The target was a bacterial toluene monooxygenase.

Target sequence: MMSEEVAGVYDRVGPVLQAGTVTNAIIAAIKDLNKDVMVVDRGAYVRVLVPQCCVVTRSAIEKHLGRPFRFPGELETVMSAFKGSLQLNQEDAAWRFAVRTRKSG

Starting nanobody, numbered sequentially along the chain: QVQLVESGGGLVQAGGSLRLSCAASGITFRSNVVAWYRQDPGKQRALVARIFSSGYTYYDDSVKGRFTISRDNAKNTVHLQMNSLKPEDTAVYYCNALNVDLFESYWGQGTQVTVSS

This is the structural model for those sequences.
Amino acid sequence: MMSEEVAGVYDRVGPVLQAGTVTNAIIAAIKDLNKDVMVVDRGAYVRVLVPQCCVVTRSAIEKHLGRPFRFPGELETVMSAFKGSLQLNQEDAAWRFAVRTRKSG
Amino acid sequence: QVQLVESGGGLVQAGGSLRLSCAASGITFRSNVVAWYRQDPGKQRALVARIFSSGYTYYDDSVKGRFTISRDNAKNTVHLQMNSLKPEDTAVYYCNALNVDLFESYWGQGTQVTVSS
Repeated sequence: MMSEEVAGVYDRVGPVLQAGTVTNAIIAAIKDLNKDVMVVDRGAYVRVLVPQCCVVTRSAIEKHLGRPFRFPGELETVMSAFKGSLQLNQEDAAWRFAVRTRKSG
Repeated sequence: QVQLVESGGGLVQAGGSLRLSCAASGITFRSNVVAWYRQDPGKQRALVARIFSSGYTYYDDSVKGRFTISRDNAKNTVHLQMNSLKPEDTAVYYCNALNVDLFESYWGQGTQVTVSS
């Protein structure tokens, strides 16, 4: 009988990216790796939102870009903002919703 | 109504330090992403450093270990501490703030940094 947060309203996470060729490849990679991807195009910036967790990998970006991709550096260059908790390493990135947990002692 | 004002630029010898400041009015930096860009003559502005509302920071590889971006939300300012300056750091430096909810980007007028050898 526990209520969950309404999915797709409160728990959407992901990057805001500066428009351009690199961003187009990142969005395509996100669509490959995630379900229910929402893309809000505002011209100079594109907001990408995924319920709960948004993941992207260097290899998925390179597949769409057609060249080597400096990860995470080139992602960080075009990522103007983000929603969620960001975890980065040299191979992948994840934006995660911070789930409220009951941790009473 | 929104105004970003950079200060702290100037002429400095190689190896020296400068501290750039960006003060905002009409917006609150706490809820914005703030960045420093540089512009060389005839080129597009290039990202130098960025501080997200979460506190996460990004630096261009050419400035890592030498530059530090920081935010003082109480004073509504962002700083760029520039240490171990090199002649190639010479450029006009711009403060930029992005409000992601309105998708509005604001720019300062720029401050000249000149590093002599």

All structures and changes in binding described here were computed, not measured.

## Step 1

Ser54Val/Tyr56Phe/Phe103Asp altered the binder's CDR2 and CDR3. On the target, Ser54 had grazed Phe82, Tyr56 had hydrogen-bonded to Glu76 and rested on Leu86 and Leu88, and Phe103 had lain against Arg42, Tyr45 and Arg47. Put simply, the substitutions were predicted to make this binder stick less tightly. No reliable pose emerged, possibly because both a hydrogen-bonding hydroxyl and a packing ring were gone.

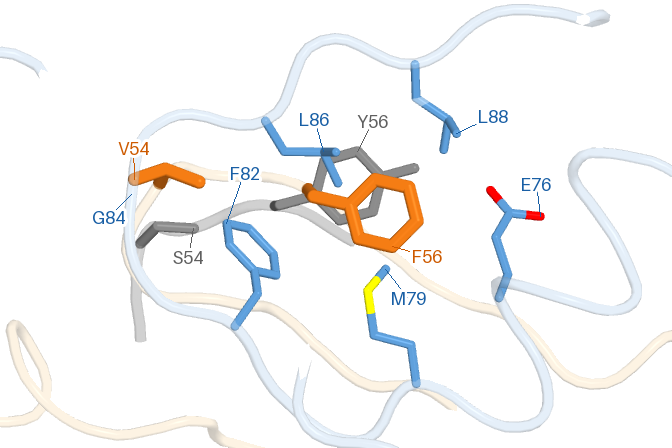
Tyr56Phe and Ser54Val near target Glu76, Phe82, Leu86 and Leu88, with old side chains gray, new ones orange and target residues blue. Dashes in these pictures mark polar contacts in a single prediction; the text counts only contacts that most of the models share.

## Step 2

Tyr56Phe/Ser105Glu removed the hydroxyl that bonded to target Glu76 and replaced a CDR3 serine that brushed target Tyr45. The variant was predicted to bind worse. Its placement was uncertain; the missing hydroxyl was again a suspect, though the glutamate could have contributed.

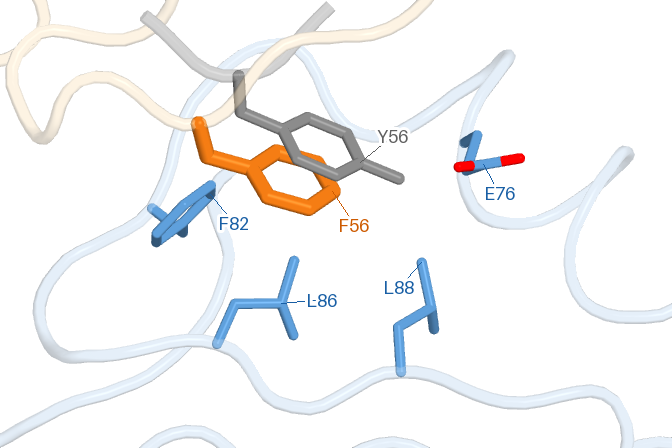
Tyr56Phe beside target Glu76, Phe82, Leu86 and Leu88.

## Step 3

Leu98Met/Ser105Arg changed CDR3, where Leu98 had sat against target Tyr45 and Ser80, and Ser105 at the edge of Tyr45. The substitutions reduced predicted affinity. With no dependable pose, the cause stayed unclear.

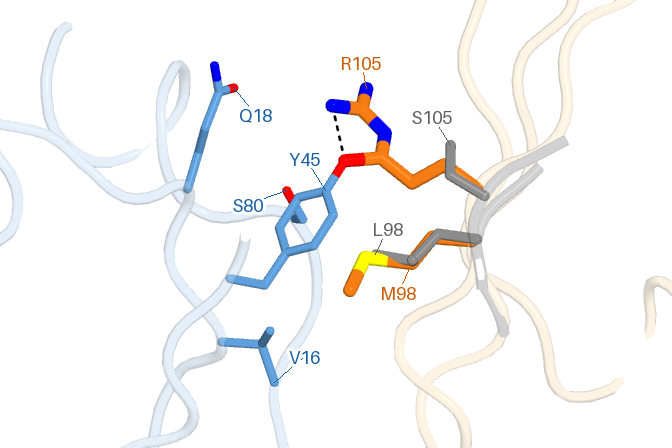
Leu98Met and Ser105Arg near target Val16, Gln18, Tyr45 and Ser80.

## Step 4

Leu98Tyr/Phe103Gln replaced the two CDR3 side chains that packed against target Tyr45. The pair made the binder stick less tightly in the prediction. The complex was poorly defined, perhaps because glutamine could not offer target Arg42 and Arg47 an aromatic face.

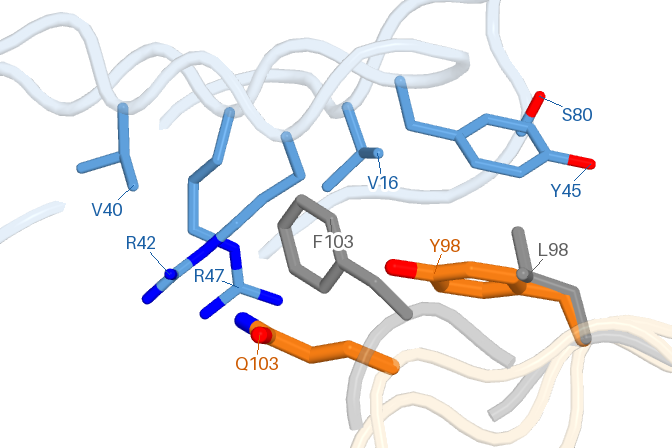
Phe103Gln and Leu98Tyr, laid onto the earlier pose, near target Arg42, Tyr45, Arg47 and Ser80.

## Step 5

Phe52Gly/Tyr58Asn/Phe103Gln removed three rings. In CDR2, Phe52 had covered target Met79 through Phe82, while Tyr58 had leaned on target Glu76 and hydrogen-bonded to Thr77; Phe103 had met Tyr45 and the nearby arginines. The variant was expected to bind worse. It found no convincing pose, plausibly because so much packing surface had gone.

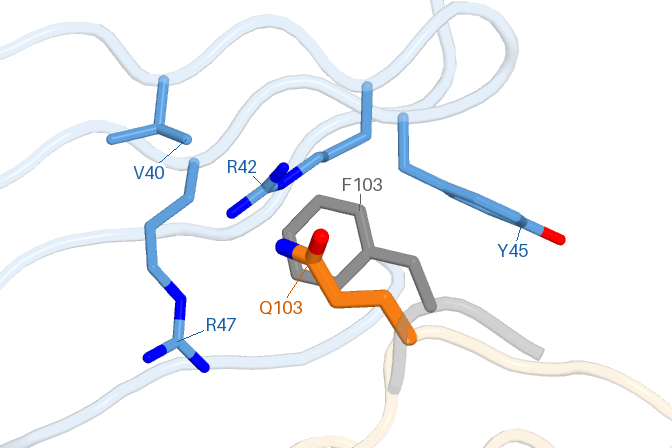
Phe103Gln, laid onto the earlier pose, near target Arg42, Tyr45 and Arg47.

## Step 6

Arg50Glu/Leu98Phe reversed the charge of a CDR2 residue that hydrogen-bonded to the backbone of target Glu76 and Met79, and enlarged the leucine on target Tyr45 and Ser80. The substitutions lowered computed affinity. The pose was unreliable. Glutamate cannot donate hydrogen bonds to backbone carbonyls and may also have repelled Glu76.

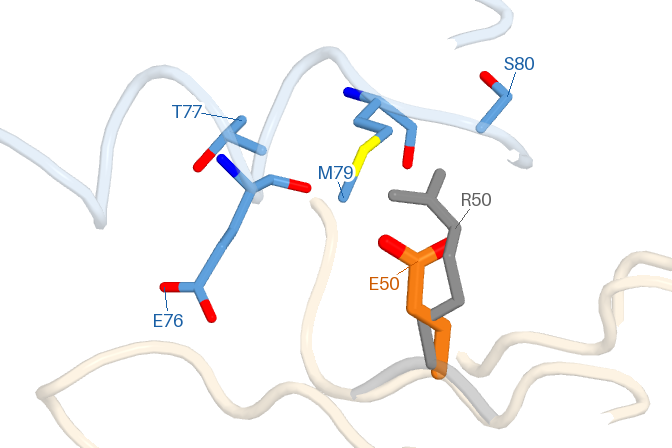
Arg50Glu, laid onto the earlier pose, near target Glu76, Thr77, Met79 and Ser80.

## Step 7

Val33His/Ser54Phe enlarged a CDR1 valine resting on target Ala81 and the serine skimming target Phe82. The changes were predicted to loosen the binder's hold. No clear pose resulted; either ring might have crowded this target strand.

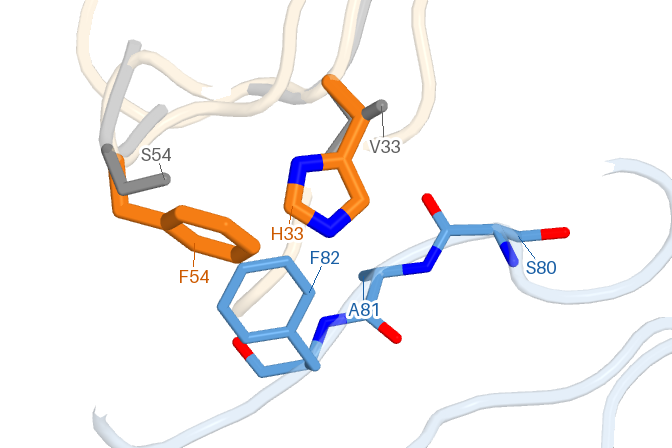
Val33His and Ser54Phe, laid onto the earlier pose, by target Ser80, Ala81 and Phe82.

## Step 8

Tyr58Phe/Val100Ala removed the hydroxyl bonded to target Thr77 and shortened a CDR3 valine that lay on target Ala81. The variant was predicted to bind far better and became the current lead.

Phe58 packed against Glu76 and Thr77 on a target helix, while Ala100 only brushed target Arg47 and Ala81. The hydrogen bond was evidently dispensable. Trimming may have let the binder seat more closely, but the contacts did not explain so large a gain, and neither substitution was tested alone.

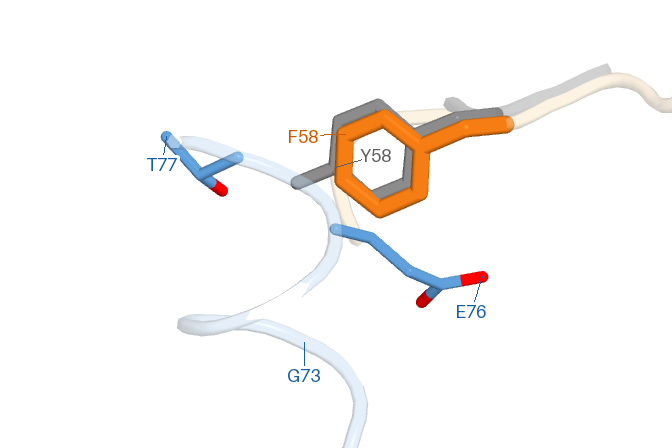
Tyr58Phe against target Gly73, Glu76 and Thr77.

## Step 9

Val33Thr/Phe58Trp/Leu98Pro changed the current lead's contacts with target Ala81, with Glu76 and Thr77, and with Tyr45 and Ser80, respectively. The substitutions sharply reduced predicted affinity. No trustworthy pose remained. Proline may have distorted the base of CDR3, or tryptophan may have been too bulky for the helix.

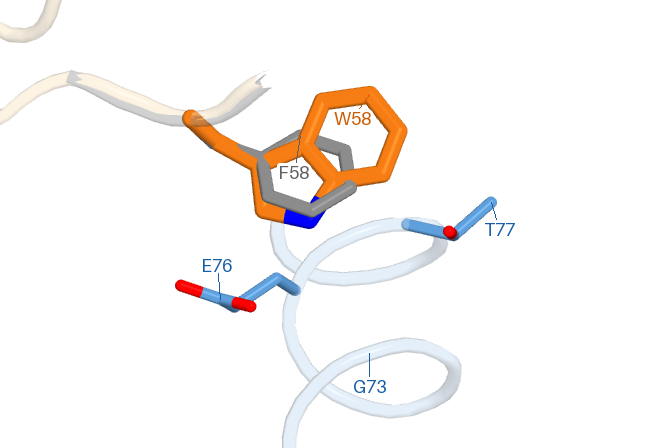
Phe58Trp, laid onto the earlier pose, by target Gly73, Glu76 and Thr77.

## Step 10

Arg50Lys/Leu98His/Phe103Tyr came next. In the current lead, Arg50 bonded to the backbone of target Glu76, Thr77 and Met79, Leu98 lay on Tyr45 and Ser80, and Phe103 met Val16, Arg42 and Tyr45. Put simply, the modelled binder stuck far less tightly. Its position was unresolved. Lysine kept the charge but probably could not reproduce arginine's spread of hydrogen bonds, and the added polarity in CDR3 may also have hurt.

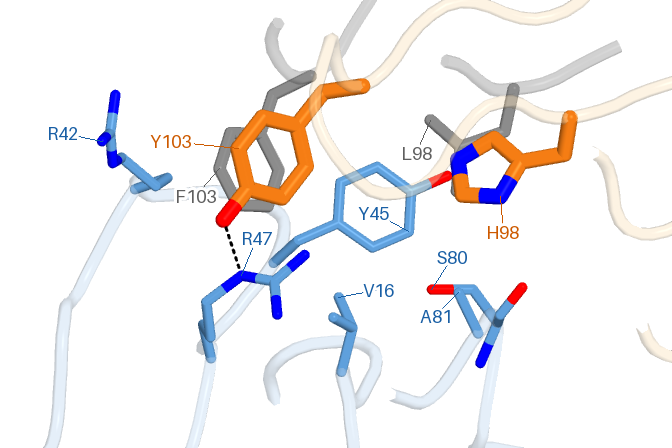
Phe103Tyr and Leu98His near target Val16, Arg42, Tyr45 and Ser80.

## Step 11

Val33Thr/Tyr56His/Ser105Asp replaced the valine on target Ala81, the tyrosine that bonded to Glu76 and covered Phe82, Leu86 and Leu88, and the serine grazing Tyr45. The variant was predicted to bind worse.

Thr33 packed on target Ser80 and hydrogen-bonded to its backbone, and Asp105 did likewise with target Tyr45, though not through the backbone. His56 kept the bond to Glu76 but lost the hydrophobic contacts, which likely outweighed those gains.

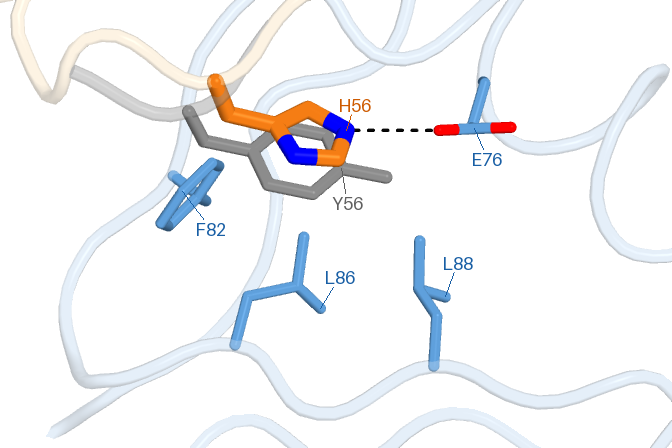
Tyr56His beside target Glu76, Phe82, Leu86 and Leu88.

## Step 12

Arg50Asn/Tyr56Lys/Leu98Trp replaced both residues that hydrogen-bonded to target Glu76, along with the leucine on target Tyr45 and Ser80. The substitutions greatly reduced computed affinity. No settled pose appeared. Asparagine was probably too short to reach the target backbone, and lysine lacked tyrosine's flat packing surface.

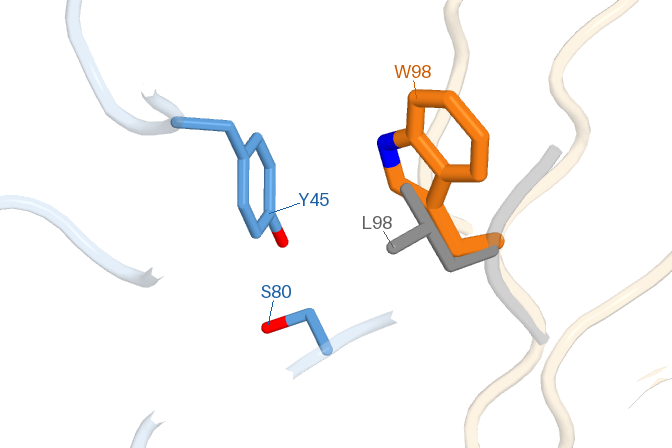
Leu98Trp, laid onto the earlier pose, by target Tyr45 and Ser80.

## Step 13

Tyr56Ser/Leu98Arg took a ring off target Phe82, Leu86 and Leu88 and put a charge where leucine had met target Tyr45 and Ser80. The pair was expected to make the binder stick much less tightly. The prediction gave no firm placement, consistent with both sites preferring hydrophobic contact.

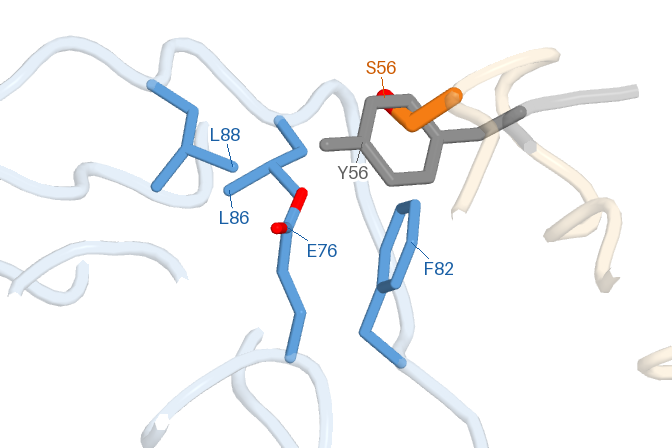
Tyr56Ser near target Glu76, Phe82, Leu86 and Leu88.

## Step 14

Phe58Leu/Leu98Tyr changed the ring on target Glu76 and Thr77 and the leucine on target Tyr45 and Ser80. The variant bound far worse in the prediction. The pose was doubtful. Leucine may have covered the helix poorly, or the hydroxyl of Tyr98 may have been hard to bury.

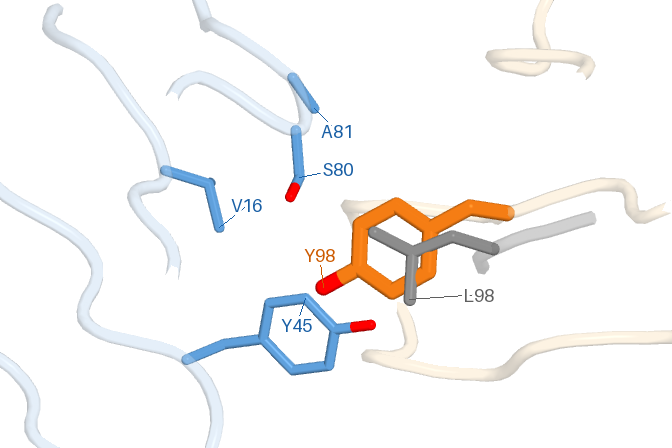
Leu98Tyr near target Val16, Tyr45, Ser80 and Ala81.

## Step 15

Ser31Asp/Leu98Phe altered a CDR1 serine with no stable target contact and, again, the leucine on target Tyr45 and Ser80. The substitutions enhanced predicted affinity, and this variant became the current lead.

Phe98 kept the leucine's partners and also reached target Val16 and Ala81, while Asp31 made no lasting contact. Fuller packing was the likely reason, although the aspartate could have helped indirectly. In hindsight, Arg50Glu was the more probable liability in step 6.

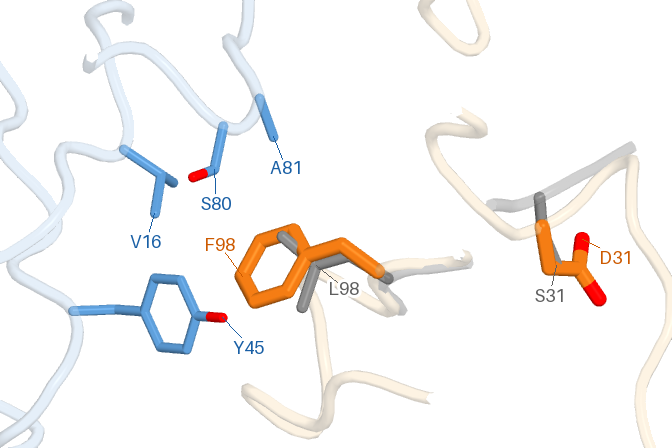
Leu98Phe and Ser31Asp, shown with target Val16, Tyr45, Ser80 and Ala81.

## Step 16

Val33Ala/Phe98Pro/Phe103Trp changed the valine on target Ser80 and Ala81, the ring spanning Val16, Tyr45, Ser80 and Ala81, and the ring against Arg42, Tyr45 and Arg47. Put simply, these were predicted to make the binder stick far less tightly. No credible pose was found. Alanine and proline both offered less packing surface, and proline may again have strained CDR3.

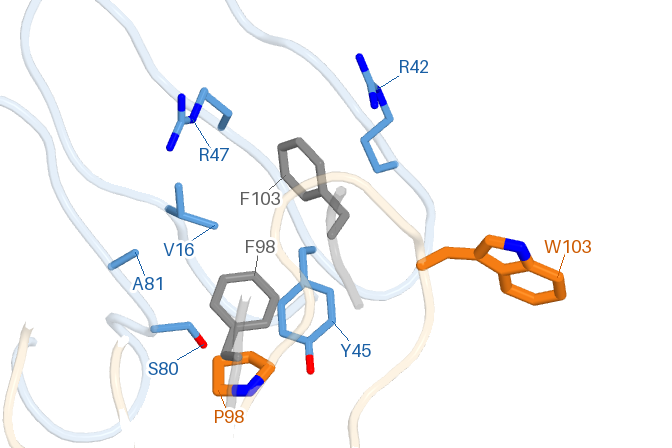
Phe103Trp and Phe98Pro, laid onto the earlier pose, near target Val16, Arg42, Tyr45, Arg47 and Ser80.

## Step 17

Phe98Trp/Ser105Phe enlarged the ring on target Val16, Tyr45, Ser80 and Ala81 and the serine bordering Tyr45. The variant was predicted to bind much worse.

Trp98 touched the same residues and Phe105 packed on Tyr45. Elsewhere, however, Val33 lost target Ser80, Arg50 lost its bond to the Thr77 backbone, and Tyr56 lost Phe82. The extra bulk seemed to have shifted the binder at the expense of CDR1 and CDR2.

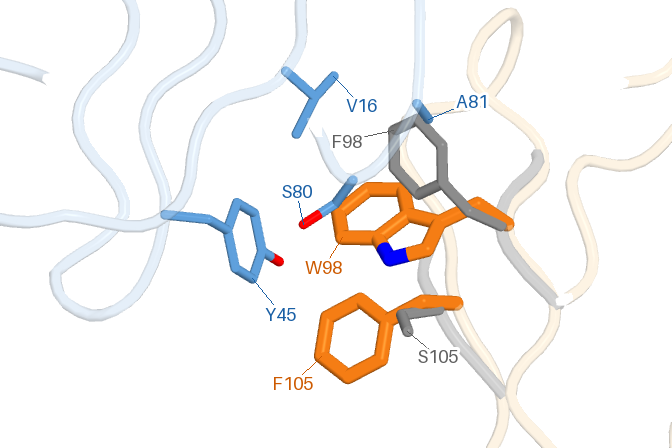
Phe98Trp and Ser105Phe, with the old binder laid onto the new pose, near target Val16, Tyr45, Ser80 and Ala81.

## Step 18

Val33Thr/Ser53Ile/Ser105Asp replaced the valine on target Ser80 and Ala81, a CDR2 serine without a consistent target partner, and the serine just reaching target Tyr45. The substitutions enhanced computed affinity, giving a new current lead.

Thr33 hydrogen-bonded to the backbone of Ser80 and Asp105 to Tyr45, each also packing against its partner. Binder Phe52 gained contact with Ser80, while Ile53 had no steady contact. The same hydrogen bonds had formed in step 11, so they probably paid off here because Tyr56 was intact, though Ile53 and the different parent design could also have mattered.

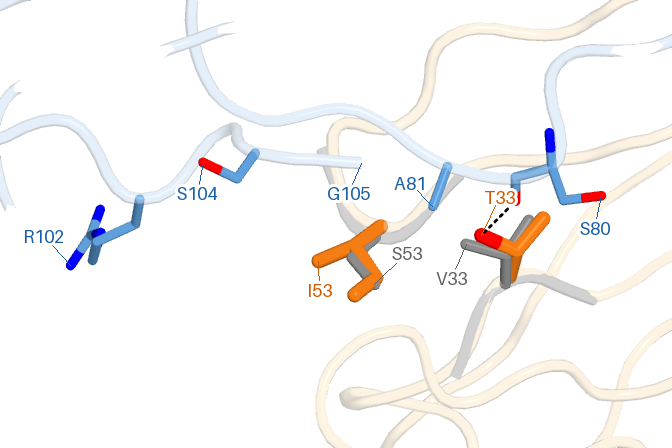
Val33Thr and Ser53Ile near target Ser80, Ala81, Arg102, Ser104 and Gly105.

## Step 19

Phe98Asn/Asp105Val replaced the ring on target Val16, Tyr45, Ser80 and Ala81 and the aspartate bonded to Tyr45. The pair was predicted to make the binder stick far less tightly.

Asn98 kept only Ser80 and Ala81, and Val105 packed on Tyr45 without a hydrogen bond. Thr33 lost its bond to Ser80, and Phe52 its packing there. Thr33 gained target Ala81, and binder Asp101 formed a backbone hydrogen bond with target Arg47 and a salt bridge with Lys83, but these apparently could not compensate.

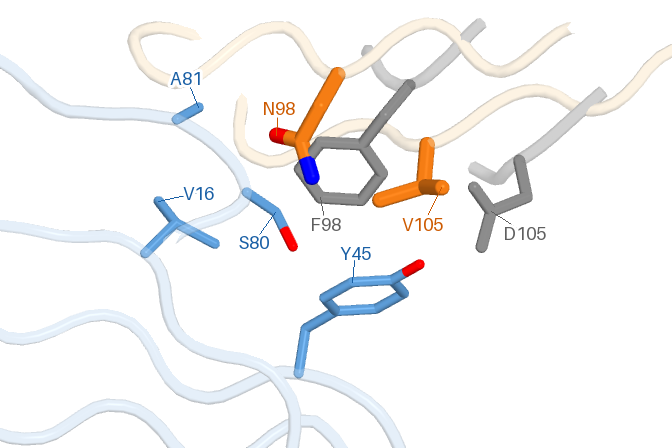
Phe98Asn and Asp105Val near target Val16, Tyr45, Ser80 and Ala81.

## The final design

The best design was the one from step 18, carrying Ser31Asp/Val33Thr/Ser53Ile/Tyr58Phe/Leu98Phe/Val100Ala/Ser105Asp. It had a confidently modelled interface and was predicted to bind far better than the starting nanobody.

Final sequence: QVQLVESGGGLVQAGGSLRLSCAASGITFRDNTVAWYRQDPGKQRALVARIFISGYTFYDDSVKGRFTISRDNAKNTVHLQMNSLKPEDTAVYYCNAFNADLFEDYWGQGTQVTVSS

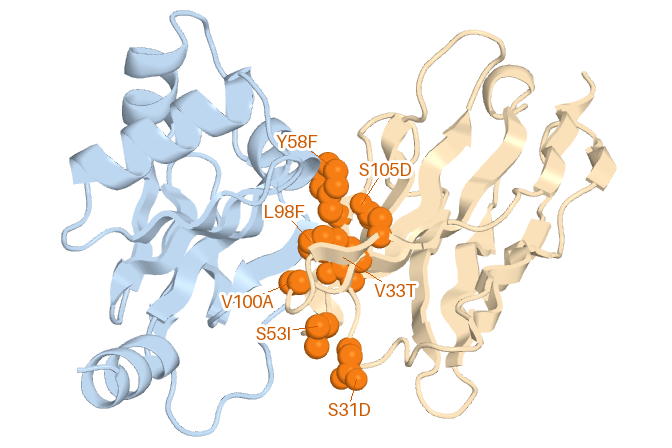
The final complex, with the target pale blue, the binder pale orange and side chains that differ from the start as orange spheres.

## What this target wants

The predictions favored aromatic packing around a few well-placed hydrogen bonds, although substitutions always came in groups, so individual preferences were inferred.

In CDR2, they favored Arg50 for the backbone of target Glu76, Thr77 and Met79, Phe52 over target Met79 through Phe82, and Phe58 against the helix at Glu76. Binder position 56 appeared to need all of tyrosine: a hydroxyl for Glu76 and a ring for Phe82, Leu86 and Leu88. In the framework, Asp61 formed a salt bridge with target Arg70 and Leu47 rested on Thr77, though neither was varied.

In CDR3, they favored phenylalanine at 98, spanning target Val16, Tyr45, Ser80 and Ala81, and at 103, against Arg42, Tyr45 and Arg47. Small side chains suited the remaining spots: alanine at 100, aspartate at 105 to bond with target Tyr45, and threonine at 33 in CDR1 to bond with the Ser80 backbone.

The predictions argued against replacing Arg50, Tyr56 or Phe103, against leucine or tryptophan at 58, and against polar residues, proline or tryptophan at 98. New contacts did not pay off when existing packing or hydrogen bonds were lost along the way.